Side-chain swaps in a minibinder for an adenoviral E1B protein

The starting design is a helical minibinder of 93 residues, modelled against the E1B protein (small T-antigen) of bovine adenovirus 2.

Target: MDLSLQLCEQLSSLPQLRRVIYYATNRASWWSRTFFGGRLANLVYTIKVEEAESLQELFNEDEGFWQMFGSGRTLGYESKIVPWLDFSTPGRATASLSLLAYIVDCLDKQSELSSDFILDAVCGPVCYKLKMLLSLQKLQGHLSGSSVGSTCHSREETD

Starting design: DEVEEIFEEAHKLTAKFLIKIAKAENKFKDPEDKKEALFEIFKDYVDKAFKILEKLQKEIDKSKDEEEKKKLEKFLDNFKFEILFYIFILFFN

The binder's first helix lies along the target. Its Ala15, Leu18 and Ile19 meet a largely nonpolar patch that includes the target's Ile47, Leu55 and Ala95. Alongside, the binder's Glu8 pairs with the target's Arg39, while its lysines face the target's Glu50, Glu51, Glu57 and Glu61. From the third helix, Tyr86 hydrogen-bonds to the target's Arg92.

All structures here are computed, and each change in binding reflects how a structure prediction model judges the interface, with nothing measured. Each mutant is compared with its parent, the best design up to that point, and every swap is in the binder.

1. N26K leaves predicted binding essentially unchanged. Asn26, late in the first helix, hydrogen-bonds to the backbone of the target's Leu58. Lysine keeps that bond, leans against Leu58 and adds a salt bridge to the target's Asp62. An exposed ion pair may repay little more than the cost of displacing water and ordering a flexible side chain. The parent stays.

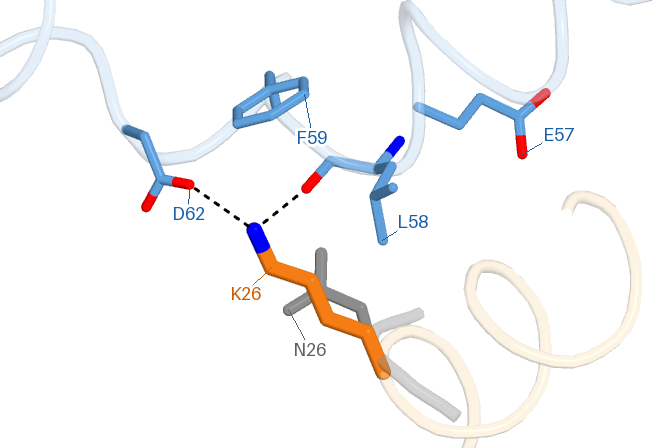
N26K beside the target's Glu57, Leu58, Phe59 and Asp62, with the old side chain gray, the new one orange and target residues blue. Each close-up shows one of several predicted models, with close polar atoms joined by dashes; the text goes by what most predictions agree on, which may be fewer bonds.

2. I19V, F85Y and I89N together come out far behind in the prediction, with no reliable placement on the target. In the parent, Ile19 rests against the target's Glu51, Leu55 and Ala95. In the third helix, Phe85 only grazes the target's Arg92, and Ile89 makes no lasting contact. Valine could leave a gap at the interface, and a polar asparagine could unsettle the binder's own packing, but this mutant cannot separate the causes. All three swaps are dropped.

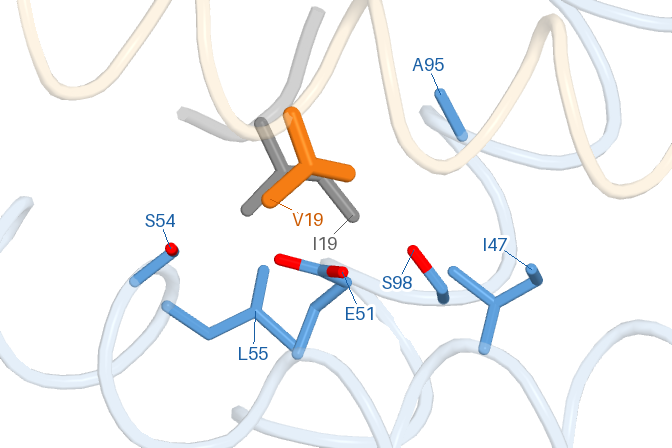
I19V among the target's Ile47, Glu51, Ser54, Leu55, Ala95 and Ser98.

3. E82D is predicted to destabilize the complex severely, again leaving no dependable binding arrangement. Glu82, in the third helix, only just reaches the target's Thr89 and Arg92. Aspartate has the same charge but is one methylene shorter and less favorable in a helix. Reach may therefore matter, although such faint contacts hardly explain so large a loss. Glu82 is kept.

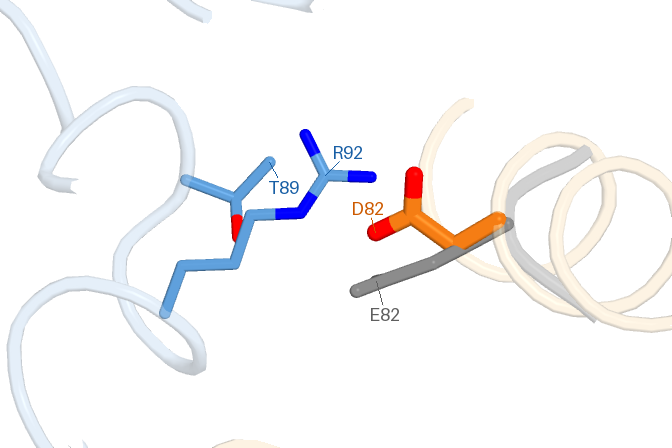
E82D near the target's Thr89 and Arg92.

4. With L38K, predicted binding is improved. Position 38 lies in the second helix, and neither leucine nor lysine makes a persistent contact with the target. The gains appear in the third helix, where Glu82 now touches and hydrogen-bonds to the target's Thr89, and Phe85 settles against its Arg92. The effect is presumably indirect, perhaps a small shift in how the helices sit. This mutant becomes the parent.

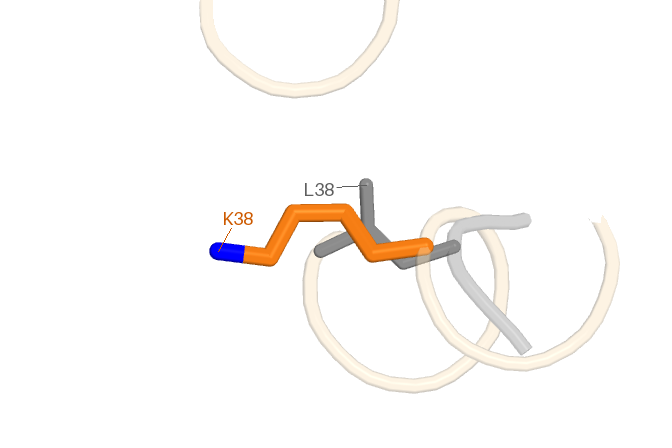
L38K, with no target residue near enough to be drawn.

5. E5D comes out ahead in the prediction. Near the start of the first helix, Glu5 merely brushes the target's Arg39, whereas Asp5 forms a salt bridge with it. The shorter side chain seems to place its carboxylate better. Elsewhere, the binder's Leu18 gains contact with the target's Thr158, while Lys23 loses its salt bridge to Glu57 and Tyr86 packs less closely with Arg92. Asp5 is carried forward.

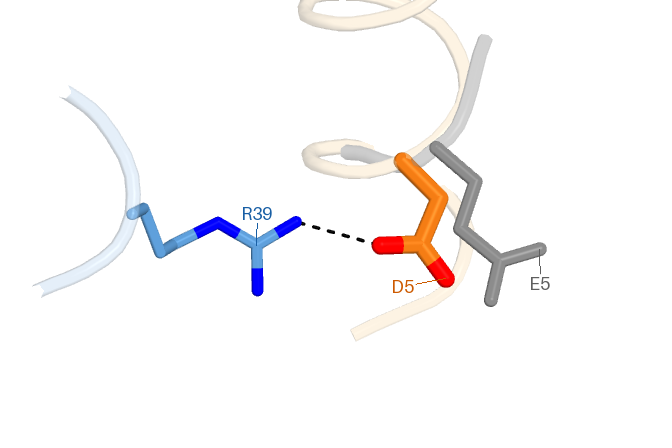
E5D beside the target's Arg39.

6. Predicted binding is much weaker with L18F. Leu18, midway along the first helix, fits against the target's Arg92, Ala95 and Thr158, with a backbone hydrogen bond to the last. Phenylalanine keeps Ala95 but trades the others for the target's Trp84 and Asp86. The binder's Glu82 and Phe85 also lose their interactions with Arg92, and gains elsewhere do not compensate. The rigid ring is probably too bulky for the space that leucine fills. Leu18 stays.

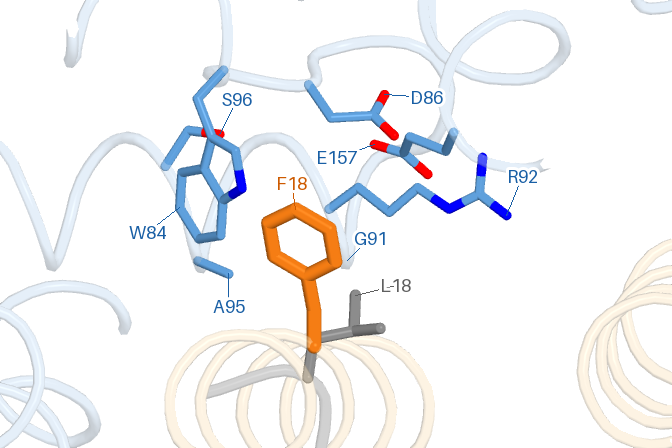
L18F near the target's Trp84, Asp86, Gly91, Arg92, Ala95, Ser96 and Glu157.

7. Y86K falls far behind the parent in the prediction. Tyr86 hydrogen-bonds to the target's Arg92, while lysine finds no stable partner. The binder's Glu82 also comes away from the target's Thr89, and Leu18 from Thr158. A positive charge near an arginine is a plausible cause, as is the loss of an aromatic ring that may support this part of the binder. The swap is discarded.

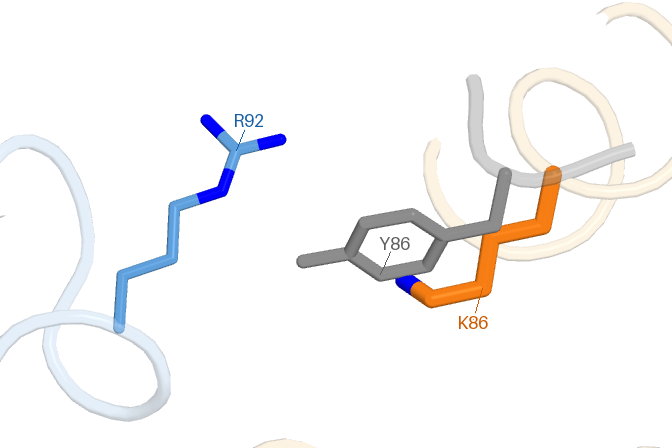
Y86K next to the target's Arg92.

8. N26D sharply reduces predicted binding. In this parent, Asn26 lies against the target's Leu58 and hydrogen-bonds to the backbone of both Glu57 and Leu58. Aspartate scarcely reaches either, and the contact between the binder's Leu18 and the target's Thr158 also disappears. Asparagine and the tolerated lysine can both donate hydrogen bonds to backbone carbonyls. Aspartate cannot, and it brings negative charge to an acidic surface, which probably explains the difference. Asn26 is retained.

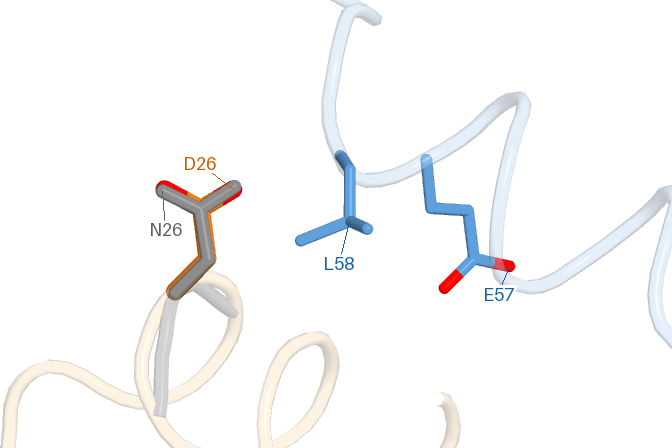
N26D beside the target's Glu57 and Leu58.

9. H11N is predicted to stabilize the complex. His11, in the first helix, touches the target's Pro90, and asparagine touches both Pro90 and Gly91. Glycine leaves the backbone exposed, and a smaller polar side chain may nestle against it more easily. In the third helix, the binder's Lys74 and Phe75 also gain contacts with the target's Asp2 and Leu3, respectively. The mutant becomes the new parent.

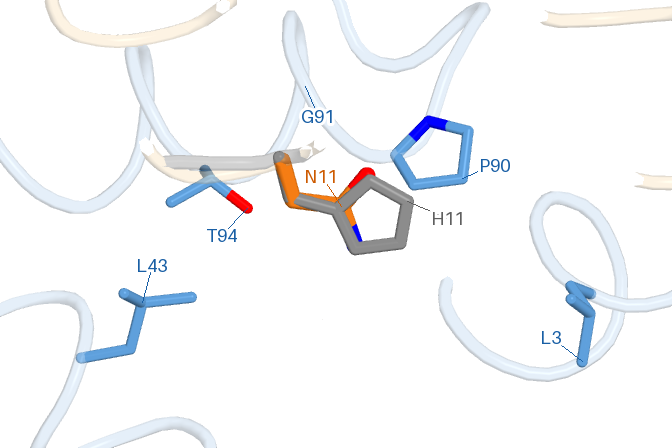
H11N among the target's Leu3, Leu43, Pro90, Gly91 and Thr94.

10. E8D, N78G and Y86W together give stronger predicted binding. Asp8 keeps the salt bridge to the target's Arg39 and shifts its packing from that residue to Leu43. Position 78, in the third helix, has no regular target contact before or after. Trp86 gives up the tyrosine's hydrogen bond and packing with the target's Arg92, so losing that bond is unlikely to be the whole explanation for Y86K. The binder's Asn11 gains a hydrogen bond to the backbone of the target's Gly91, while Glu82 leaves Thr89. No single swap can be credited, and all three pass into the parent.

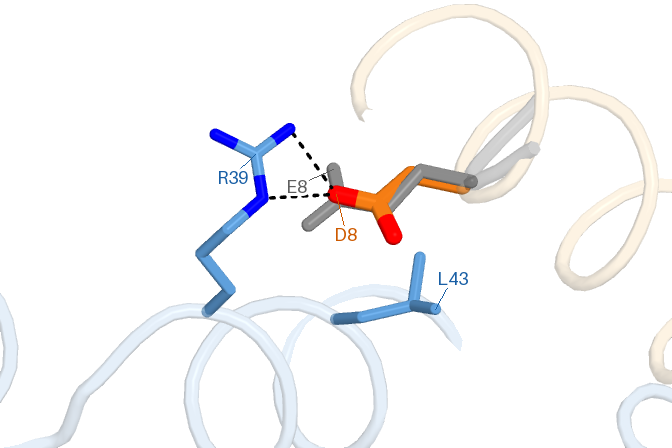
E8D beside the target's Arg39 and Leu43.

11. K12E makes no appreciable difference to predicted binding. Lys12, in the first helix, lies across the target's Leu43 and Ile47 and pairs with its Glu50. Glutamate keeps the nonpolar contacts but places a like charge near Glu50. Meanwhile, the binder's Lys16 draws closer to Glu50, and Asn26 regains its hold on the target's Leu58. The salt bridge from position 12 thus appears dispensable. The parent is unchanged.

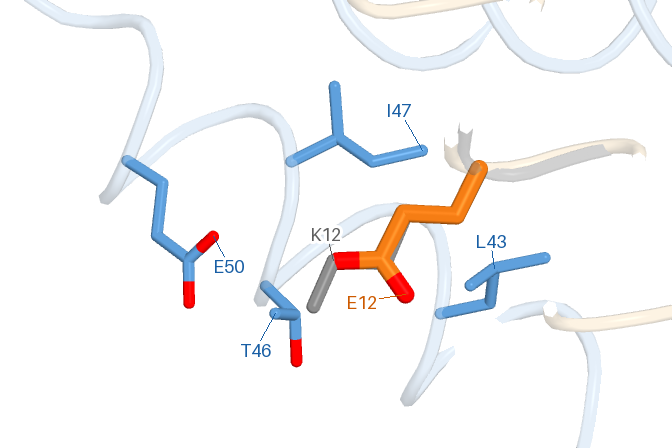
K12E near the target's Leu43, Thr46, Ile47 and Glu50.

12. With K12V, predicted binding is reduced. Valine still touches the target's Leu43 and Ile47 and loses the salt bridge to Glu50, but so did the tolerated glutamate, and the same gains at the binder's Lys16 and Asn26 recur. This time, however, Ala15 and Lys16 lose contact with the target's Ile47, and Ala22 with its Leu58. Shape is the likelier cause, since a short side chain branched near the backbone may seat the helix less well than a long, flexible one. Lys12 stays.

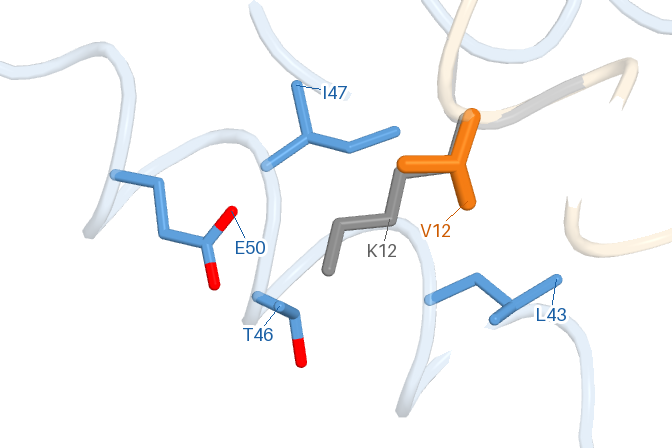
K12V near the target's Leu43, Thr46, Ile47 and Glu50.

13. K23V comes out level with the parent in the prediction. Lys23, farther along the first helix, touches the target's Ser54 and Glu57 without forming a salt bridge. Valine keeps both contacts and adds the target's Leu58. Possibly offsetting this, the binder's Lys16 leaves Ile47, and Asn26 loses its hydrogen bond to the Glu57 backbone. Charge seems unnecessary here, but the swap is not adopted.

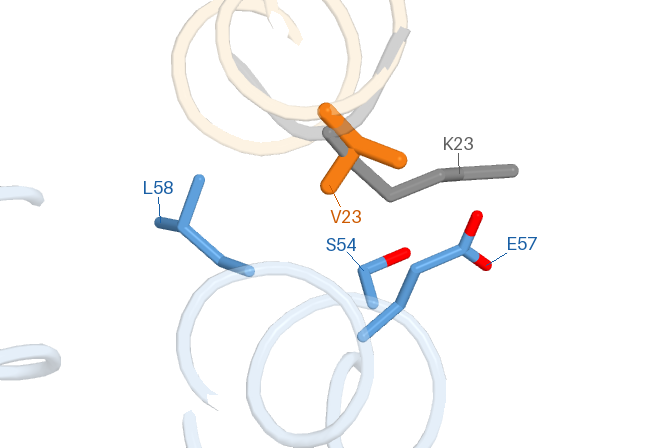
K23V beside the target's Ser54, Glu57 and Leu58.

14. Predicted binding is about the same with E4L. Glu4, at the start of the first helix, rests against the target's Arg39. Leucine does likewise and adds a hydrogen bond through its backbone, while the binder's Lys23 recovers its salt bridge to the target's Glu57. With Asp5 and Asp8 already paired to Arg39, another acid may be redundant. The parent keeps Glu4.

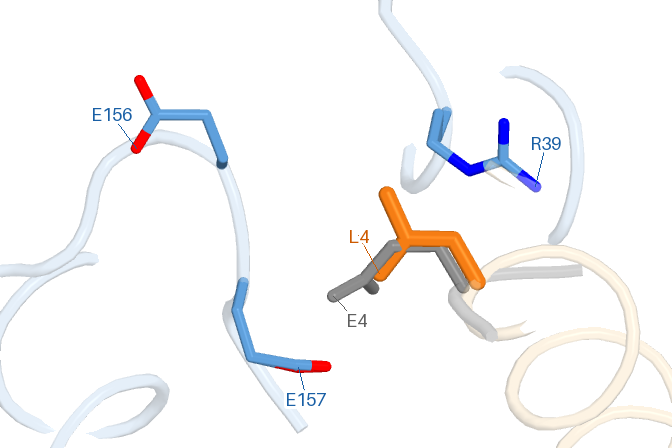
E4L near the target's Arg39, Glu156 and Glu157.

15. F85Y, now on its own, neither stabilizes nor destabilizes the predicted complex. Both rings only skim the target's Arg92, and the added hydroxyl finds no partner on the target. This points to I19V, I89N or both as the cause of the loss in mutant 2, although the parent has changed since then. Phe85 remains.

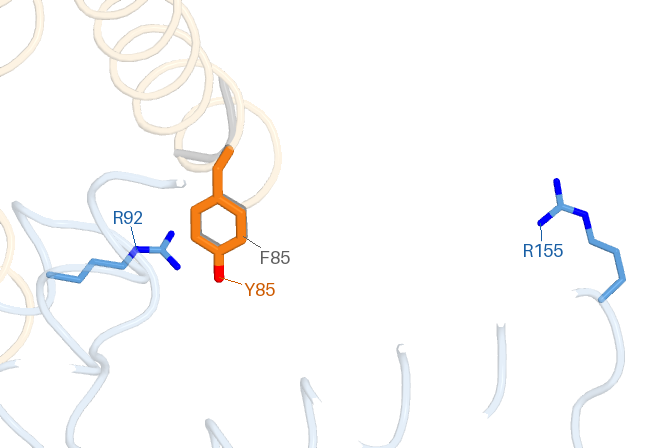
F85Y near the target's Arg92 and Arg155.

16. K71L leaves predicted binding much as it was. Lys71, in the third helix, is at the edge of contact with the target's Leu3, and leucine closes the gap. Salt bridges also form from the binder's Glu4 to the target's Arg39 and from Lys23 to Glu57. Two leucines suit each other chemically, but the contact may be too peripheral to count. The swap is not kept.

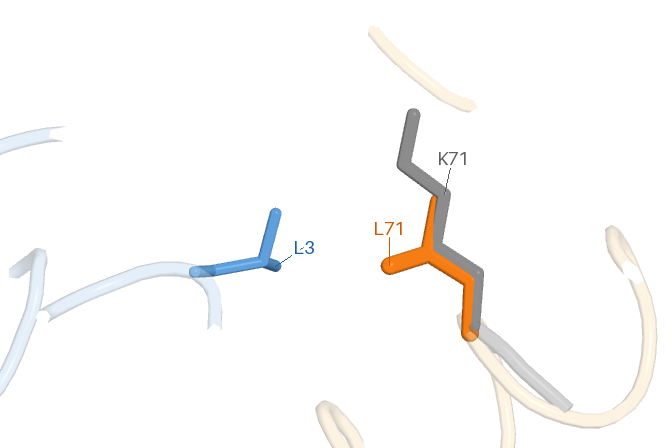
K71L beside the target's Leu3.

17. D1S has no clear effect on predicted binding. The binder's first residue precedes the helix and has only a glancing contact with the target's Arg39, whether it is aspartate or serine. The binder's Glu4 picks up a salt bridge to Arg39, and Asn26 a hydrogen bond to the backbone of the target's Leu58. This loose end seems to contribute little, and the parent stands.

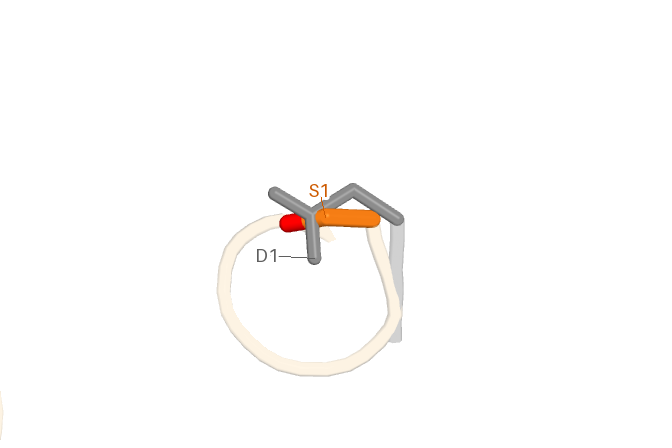
D1S, with no target residue close enough to be shown.

The best design overall is mutant 10, which carries E5D, E8D, H11N, L38K, N78G and Y86W. It comes out far ahead of the starting design in the prediction, and its interface is modelled with confidence.

Final design: DEVEDIFDEANKLTAKFLIKIAKAENKFKDPEDKKEAKFEIFKDYVDKAFKILEKLQKEIDKSKDEEEKKKLEKFLDGFKFEILFWIFILFFN

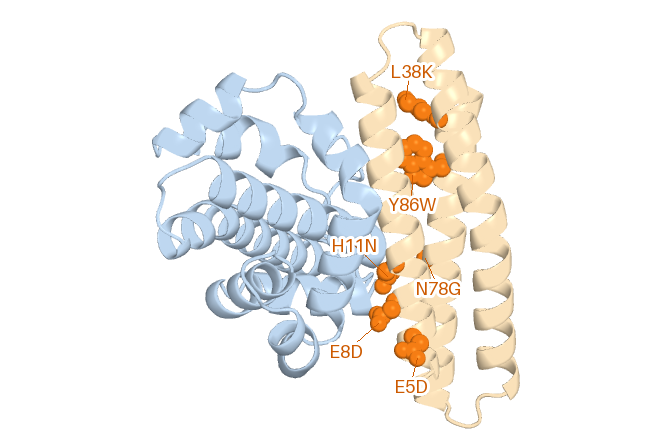
The final complex, with the target pale blue, the binder pale orange and the side chains that differ from the start as orange spheres.

Against this target, the predictions favor an interface carried by the binder's first helix. At its center, Ala15, Leu18 and Ile19 cover the target's Ile47, Leu55, Arg92 and Ala95. Position 18 prefers leucine to an aromatic ring, and Ile19 is best left in place, although it was never changed alone. Toward the helix's start, aspartates at 5 and 8 pair with the target's Arg39, with the benefit isolated only for Asp5, and a small polar asparagine at 11 fits against Pro90 and Gly91. Position 12 favors a long side chain of either charge over valine. Lys16 and Lys20 complement the target's Glu50 and Glu51, though neither was varied. Position 26 needs a hydrogen-bond donor, such as asparagine or lysine, for the backbone around the target's Glu57 and Leu58.

In the third helix, the predictions favor a full-length glutamate at 82 to reach the target's Arg92 and an aromatic residue at 86, while Lys74 and Phe75 meet the target's Asp2 and Leu3. Away from the interface, lysine is preferred to leucine at 38. The swaps tried at 1, 4, 23, 71 and 85 make little difference. The ones to avoid are valine at 12, phenylalanine at 18, aspartate at 26 or 82, lysine at 86, and the combination containing I19V and I89N.